Tuning an antibody Fv against a DUF3343 protein

The surface this antibody covers is mostly helical, with two arginines set among polar and hydrophobic side chains and a little strand and loop at the margins. It belongs to a DUF3343 domain-containing protein from Eubacteriales. All structures and binding effects here are predicted by computation, not measured in a laboratory.

Target sequence: MDYYLAIYSSVTLATRVQRQLGYEGENVGMLHTPRSISKGGCSYALRFKKNKLPIVKKVSEQLGIKIKGIYKEIGNDCYKAYEQV

Starting Fv: VH: EVQLVESGGGLVQPGGSLRLSCVASGLTSDIYVASWVRQAPGKGLEWVSAIISSNGNTYYSDSVKGRFTISRDSSMNTLYLQMDSLRVEDTAVYFCARGDYPFENVLGVSIDFFEYWGQGTLVTVSS VL: QSVVTQPPSVSAAPGQKVTISCSGGSFGSEYVFASWYQQLPGTAPKLLIYDNVFRPSGIPDRFSGSKSGTSATLDITGLQTGDEADYYCGTNNESGTSFVFGGGTKLTVL

Modelled complex:
């Protein structure tokens, strides 16, 4: 089961994308951007299964909200790592 | 189907009081912003007040602050507007309006947009 | 500061396109979003557009919205006589603690 992160520059922008996805029946997780891929500051990520990447991109584009990066989640509950895609 | 039905409008003298009610029915969310929006005869829409379902926070336009009180009865799915110290310029049709949310995110819920509207109740403030 | 301005009226023939602007406020901010409402004569307002661009269920795609610079816009294509109404933009402040409507635009379909 492959999970992806889409990184946004602020909690406000991430929550707008998340809310629209929710209206469209697509529930996605949210978390602080992991420190290993963070550039510092207050950035937030949406976490979702691979098959939701197209609609996450679509909603972000419709809102004019830039995705700062997309990462594949690798590893297990004890040791998570991220590979940029 | 979501329905909003206002009641409690009528004729009142300046300085008087009225209490408006709005009953919501149908498939409603527990997570919403409920508002009163008014429209004076021949005029545009004016946002009056809002209450956030999740935290109970209330907000008012400057034109009514200190005179109007918004509240709700969560057990009855009813929104209220207590209007005190009424003025002639408060004469308007008062709409109940509501924005419903699919879930509560980390920011909570804030005033944003209004998907559902009632048909309005007329308040006339005149001698 | 949440003051927004609309043209008082617009008109177009059936089948044409009309654009209604909503200017001012903080539309330059990525944290401020527009909504659009149709009010047919003698009726309650109806939400057409939220979050600048999205249509609620039941709103046809000939209604579209956008936000750019310090303006939000509503486009109506394939204009119908039943579109004759007042149109309002609305916007939140950045903290989500207040709301303001524009003055409204009367659309006449000739």
């Amino acid at each position: 089961m492959d999970y992806y992160l889409a990184i946004y520059s602020s909690v406000t922008l991430a929550t707008r994308v998340q809310r629209q996805l929710g209206y469209e029946g697509e529930n996605v997780g949210m978390l602080h951007t992991p420190r290993s891929i963070s550039k510092g500051g207050c950035s937030y990520a949406l976490r979702f299964k691979k098959n939701k990447l197209p609609i996450v991109k679509k909603v972000s584009e419709q809102l004019g909200i830039k995705i700062k990066g997309i990462y594949k989640e690798i590893g297990n509950d004890c040791y998570k790592a991220y590979e940029q895609v | 189907e979501v329905q909003l039905v206002e009641s409690g409008g009528g004729l009142v003298q300046p300085g008087g009081s009225l209490r408006l009610s709005c009953v919501a029915s149908g498939l409603t969310s527990d997570i919403y912003v409920a508002s009163w929006v008014r429209q004076a005869p021949g005029k545009g829409l004016e946002w009056v007040s809002a209450i956030i379902s999740s935290n109970g926070n209330t907000y008012y336009s400057d034109s009514v602050k200190g005179r109007f009180t918004i509240s709700r009865d969560s057990s009855m799915n009813t929104l209220y507007l207590q209007m005190d110290s009424l003025r002639v310029e408060d004469t308007a049709v008062y709409f109940c309006a509501r924005g419903d949310y699919p879930f509560e995110n980390v920011l909570g819920v804030s005033i944003d947009f209004f998907e559902y509207w009632g048909q309005g109740t007329l308040v006339t403030v005149s001698s | 500061q949440s003051v927004v301005t609309q043209p008082p009226s617009v008109s177009a023939a059936p089948g044409q396109k009309v654009t209604i602007s909503c200017s001012g406020g903080s539309f330059g901010s990525e944290y401020v979003f527009a909504s659009w409402y149709q009010q047919l004569p003698g009726t309650a307002p109806k939400l057409l557009i939220y979050d600048n661009v999205f249509r609620p269920s039941g709103i046809p795609d000939r209604f579209s919205g956008s936000k750019s610079g310090t303006s939000a816009t509503l486009d109506i294509t394939g204009l119908q006589t039943g579109d004759e109404a007042d149109y309002y933009c609305g916007t939140n402040n950045e903290s989500g603690t207040s709301f303001v409507f524009g003055g409204g635009t009367k659309l006449t379909v000739l």

Binder residues are marked HC (heavy chain) or LC (light chain), and unmarked residues are the target's. Numbering is sequential along each chain, not an antibody scheme. At the start, CDR-H3 lies across the target from V11 to Y23, while the light chain reaches L13, R16, Q20 and L63. Each trial modifies the best design so far, the incumbent, and is compared with it.

Trial 1 is HC G99L/N105D, both in CDR-H3. The glycine has no steady contact, and the asparagine rests on T15. According to the structural model, the pair increases binding, and this variant becomes the incumbent. HC L99 grazes R19 and Y23, HC D105 brushes Q18, and HC F113 loses its packing against Y23. Such light contacts do not explain the gain, and neither substitution can be credited alone.

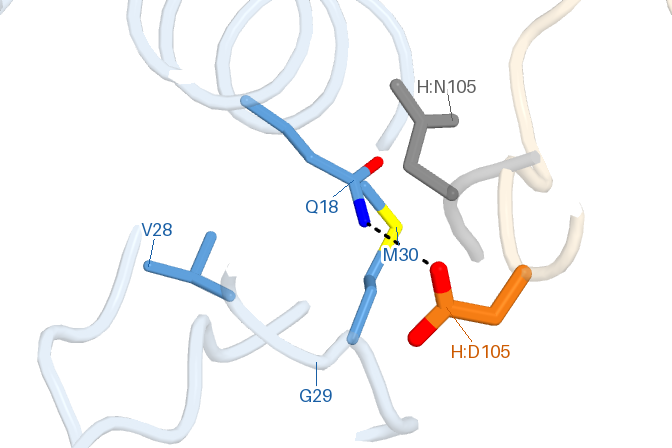
HC N105D near target Q18 and M30, with the old binder overlaid on the new pose, the old side chain gray, the new one orange and target residues blue. The close-ups each come from a single predicted structure, whose polar contacts are dashed; only those that persist from model to model count as bonds in the text.

Trial 2 is LC Y31N/D51N. The CDR-L1 tyrosine packs against L13, and the CDR-L2 aspartate forms salt bridges with R16 and R19. In the prediction, the variant performs on par with the incumbent, which stays. LC N31 only skims S10 and L13, while LC N51 gives up the salt bridges and leans on L63. Perhaps HC D112, which pairs with the same arginines, makes this charge dispensable.

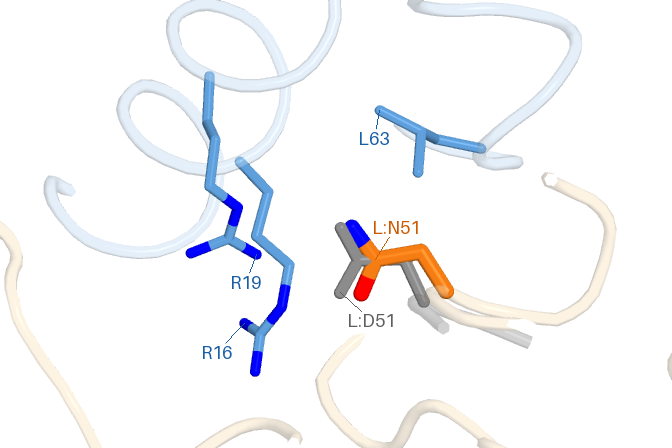
LC D51N with target R16, R19 and L63.

Trial 3 is HC L107Q/D112Y, in CDR-H3. The leucine lightly touches V11 and T15, and the aspartate pairs with R16 and R19. Computed against the incumbent, the outcome is strongly negative for binding. HC Q107 just reaches T12, and HC Y112 finds no lasting contact. HC Y101 gains a backbone hydrogen bond to R19, but LC D51 loses its salt bridge there. Depriving the arginines of acidic partners is a likely cause, though the leucine's removal may contribute.

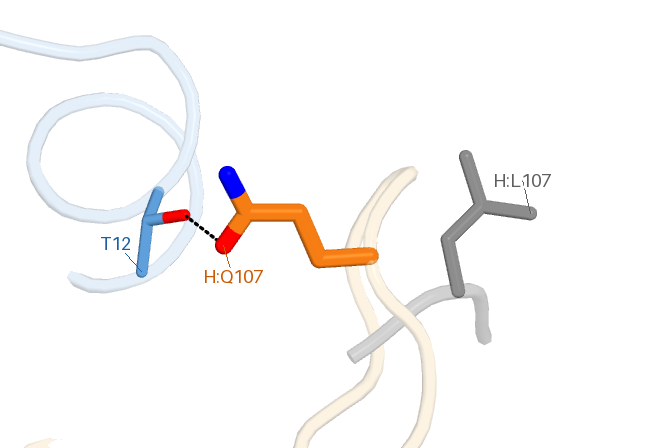
HC L107Q near target T12, with the old binder overlaid on the new pose.

Trial 4 is HC G108D/LC F54K. The CDR-H3 glycine has no steady contact, while the CDR-L2 phenylalanine lies against Q20, Q62 and L63. Relative to the incumbent, predicted binding deteriorates sharply. The variant cannot be placed reliably on the target, so its contacts are unknown. Lysine may be a poor replacement for a broad packing ring, or the loop may need glycine's flexibility.

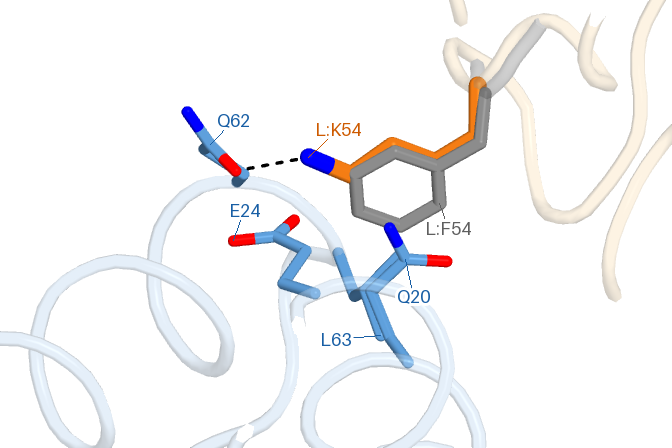
LC F54K with target Q20, E24, Q62 and L63.

Trial 5 is HC L99R, replacing the leucine that grazes R19 and Y23. The model indicates that this probably impairs binding, and severely. The new arginine sits close to R19, so repulsion between positive charges is the natural inference. Even a position with little direct contact can be sensitive to the charge nearby.

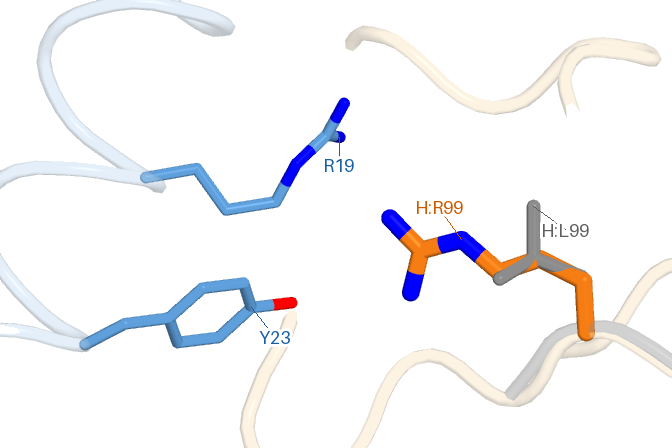
HC L99R near target R19 and Y23, with the old binder overlaid on the new pose.

Trial 6 is HC F103V, at a CDR-H3 ring that packs against Q18. When you put it into the binder, predicted affinity falls steeply. No dependable pose emerges to show why. Valine is short and branches next to the backbone, so it may fail to reach Q18 or may distort the loop.

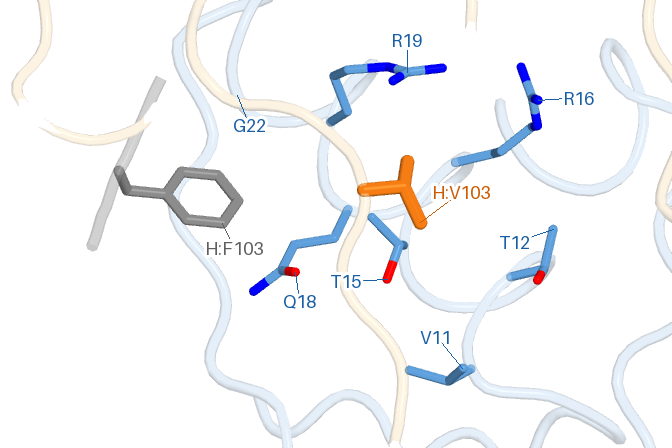
HC F103V overlaid on the earlier design's pose, near target T15, Q18, R19 and G22.

Trial 7 is HC P102Y/LC F33E. The CDR-H3 proline nestles against R19, G22 and Y23, and the CDR-L1 phenylalanine against R16 and L63. According to the structural model, the pair greatly decreases binding, and the complex has no trustworthy arrangement. Glutamate might seem a good partner for R16, but it would also put a charge beside hydrophobic L63. This trial cannot separate that possibility from the loss of proline.

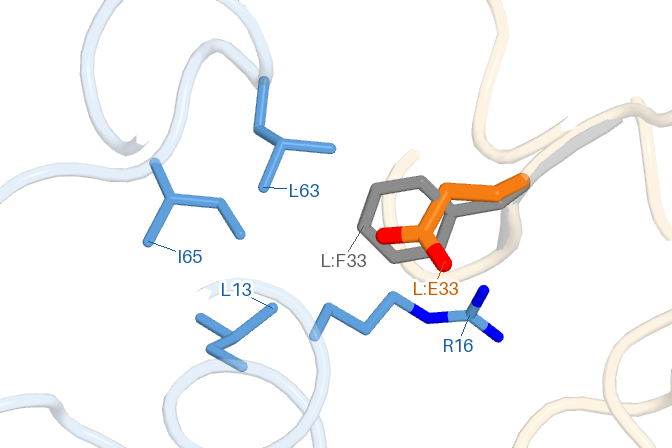
LC F33E overlaid on the earlier design's pose, near target L13, R16, L63 and I65.

Trial 8 is LC F33W, changing only the ring that lies on R16 and L63. The variant is predicted to perform about as well as the incumbent and is not kept. Tryptophan preserves that packing and adds a hydrogen bond to the backbone of L63. A new bond need not bring a net gain, possibly because the groups involved must first give up bonds to water.

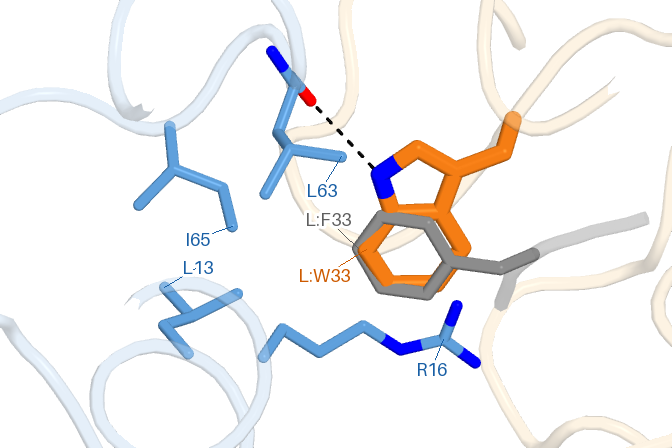
LC F33W with target L13, R16, L63 and I65.

Trial 9 is LC Y31W, at the tyrosine resting on L13. The computed outcome against the incumbent is positive for binding, and the substitution is carried forward. Tryptophan packs against both S10 and L13, and LC N92 gains a hydrogen bond to R16. The larger ring plausibly covers more of this edge of the site, although the tolerance of asparagine in trial 2 suggests a ring is not essential.

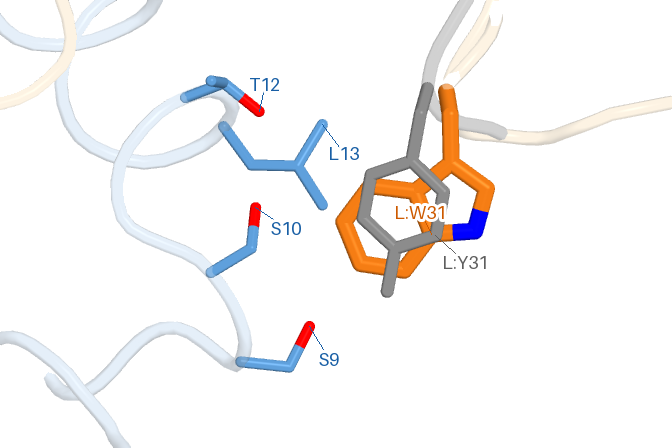
LC Y31W with target S9, S10, T12 and L13.

Trial 10 is HC F103N/E115S, in CDR-H3. The phenylalanine now lies against Q18 and R19, and the glutamate only brushes Y23. Relative to the incumbent, modelled binding improves, and both substitutions are kept. HC N103 still packs against Q18 and also hydrogen-bonds to its backbone, while HC S115 remains marginal. HC D100 gains a backbone hydrogen bond to Y23, and HC P102 gains packing against R19. Asparagine may supply a polar fit that valine could not, but the serine could share the credit.

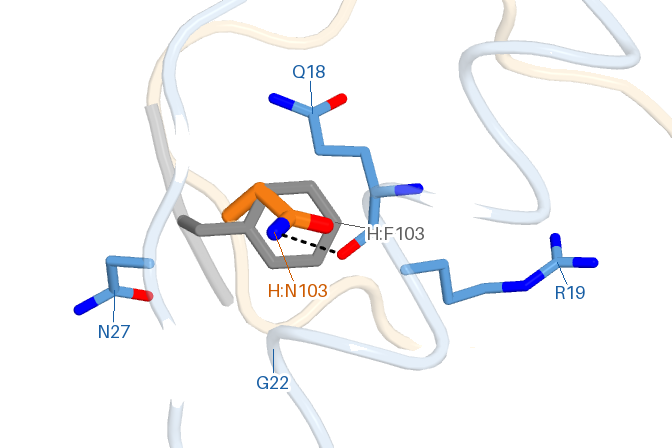
HC F103N with target Q18, R19, G22 and N27.

Trial 11 is HC P102Y alone, replacing the proline on R19, G22 and Y23. By the prediction, it probably makes no difference to binding, so the incumbent stands. The tyrosine has no steady contact and the bond from HC D100 to Y23 disappears, while HC D105 picks up packing against M30, perhaps in compensation. This casts suspicion on LC F33E in trial 7, although the surrounding design has since changed.

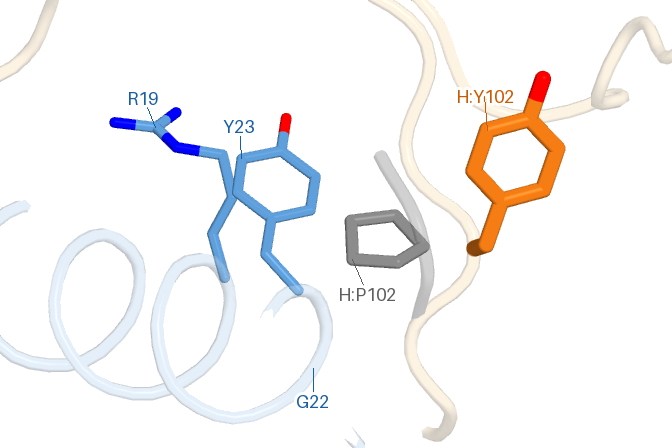
HC P102Y with target R19, G22 and Y23.

Trial 12 is HC L99F/LC F54L. The leucine skims R19 and Y23, and the phenylalanine spans Q20, Q62 and L63. When you put these into the binder, expected affinity falls. HC F99 packs against R19, while LC L54 holds Q20 and L63 but loses Q62. The smaller light-chain residue may cover too little, or the new heavy-chain ring may crowd R19.

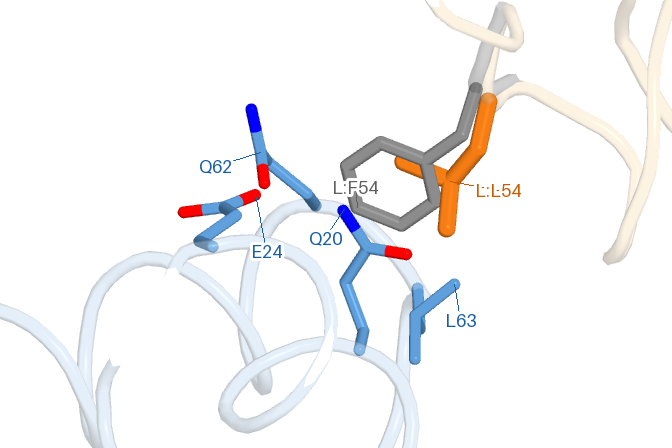
LC F54L with target Q20, E24, Q62 and L63.

Trial 13 is HC I52F/D105N. The CDR-H2 isoleucine has no lasting contact, and the aspartate now hydrogen-bonds to Q18 through its own backbone. According to the structural model, binding is essentially unaffected, and neither substitution is kept. HC F52 also stays off the target, while HC N105 retains the Q18 bond and adds one to the backbone of M30. The charge at HC 105 thus seems unimportant, as one might expect of a backbone contact.

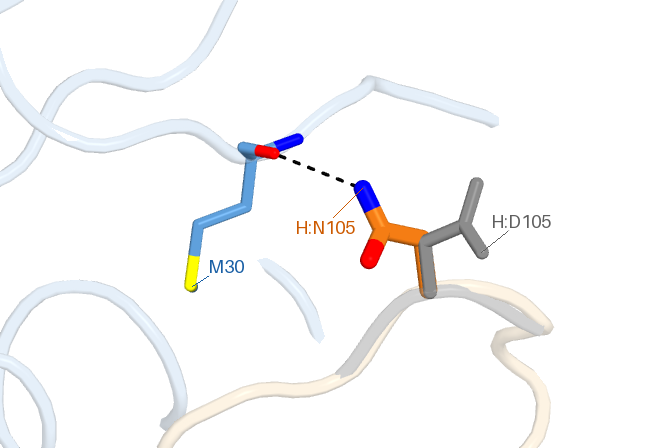
HC D105N with target M30.

Trial 14 is LC F54Y, at the ring covering Q20, Q62 and L63. In the model, the variant performs level with the incumbent, which remains. Tyrosine keeps that packing and adds a hydrogen bond to Q62. The ring, which the lysine and leucine variants lacked, appears to matter more than the hydroxyl.

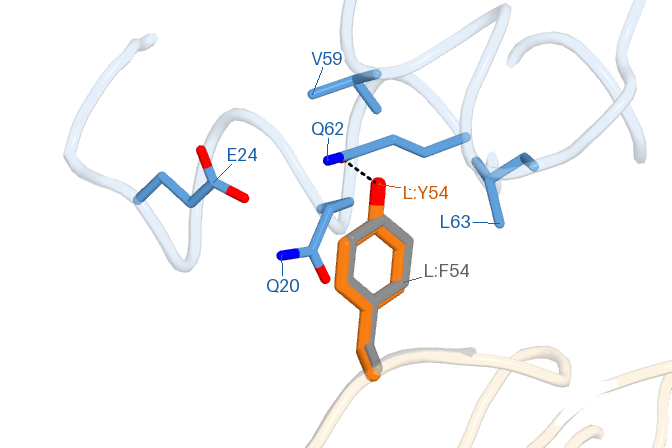
LC F54Y with target Q20, Q62 and L63.

Trial 15 is HC D112I/LC V53F. The aspartate packs against and forms salt bridges with R16 and R19, and the CDR-L2 valine just reaches Q62. Computed against the incumbent, the outcome is heavily negative for binding. LC F53 gains packing against Q62 and L63, but HC I112 retains only packing against R16, and HC Y101 loses its hydrogen bond to R19. As in trial 3, the missing aspartate is the likely cause, though neither trial isolates it.

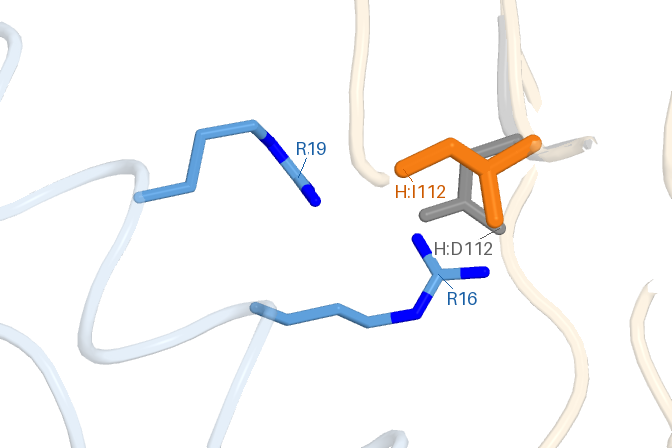
HC D112I with target R16 and R19.

The best design is the one from trial 10, carrying HC G99L/F103N/N105D/E115S and LC Y31W. It is predicted to bind far better than the start, with a confidently modelled interface.

Final Fv: VH: EVQLVESGGGLVQPGGSLRLSCVASGLTSDIYVASWVRQAPGKGLEWVSAIISSNGNTYYSDSVKGRFTISRDSSMNTLYLQMDSLRVEDTAVYFCARLDYPNEDVLGVSIDFFSYWGQGTLVTVSS VL: QSVVTQPPSVSAAPGQKVTISCSGGSFGSEWVFASWYQQLPGTAPKLLIYDNVFRPSGIPDRFSGSKSGTSATLDITGLQTGDEADYYCGTNNESGTSFVFGGGTKLTVL

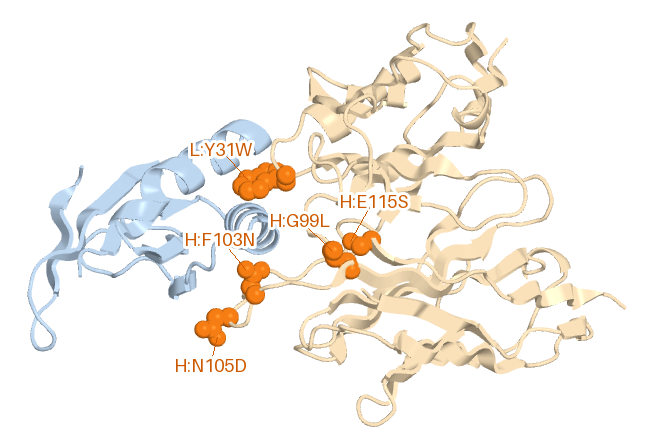
The final complex, with the target pale blue, the binder pale orange and the side chains that differ from the start as orange spheres.

The predictions favor a binder organized around target R16 and R19. Keep aspartate at HC 112 to pair with them, and avoid positive charge at HC 99, where leucine serves. LC D51 meets the same arginines but appears more replaceable. Around this center, the preferred side chains are aromatic: tryptophan at LC 31 on L13, phenylalanine or tryptophan at LC 33 on R16 and L63, and phenylalanine or tyrosine at LC 54 on Q20, Q62 and L63. Variants with a charge at either of the latter two positions fare badly, though always alongside another substitution.

In CDR-H3, the predictions favor asparagine at HC 103 against Q18, tested only together with serine at HC 115, and disfavor valine there. HC 102 and HC 105 allow some latitude. HC Y101 on R19 and LC Y50 on Q20 and Y23 also carry the modelled interface but are untested. HC L107 on M30 and Y44 and HC G108 at T15 are best left alone, since they are changed only in pairs predicted to bind far worse.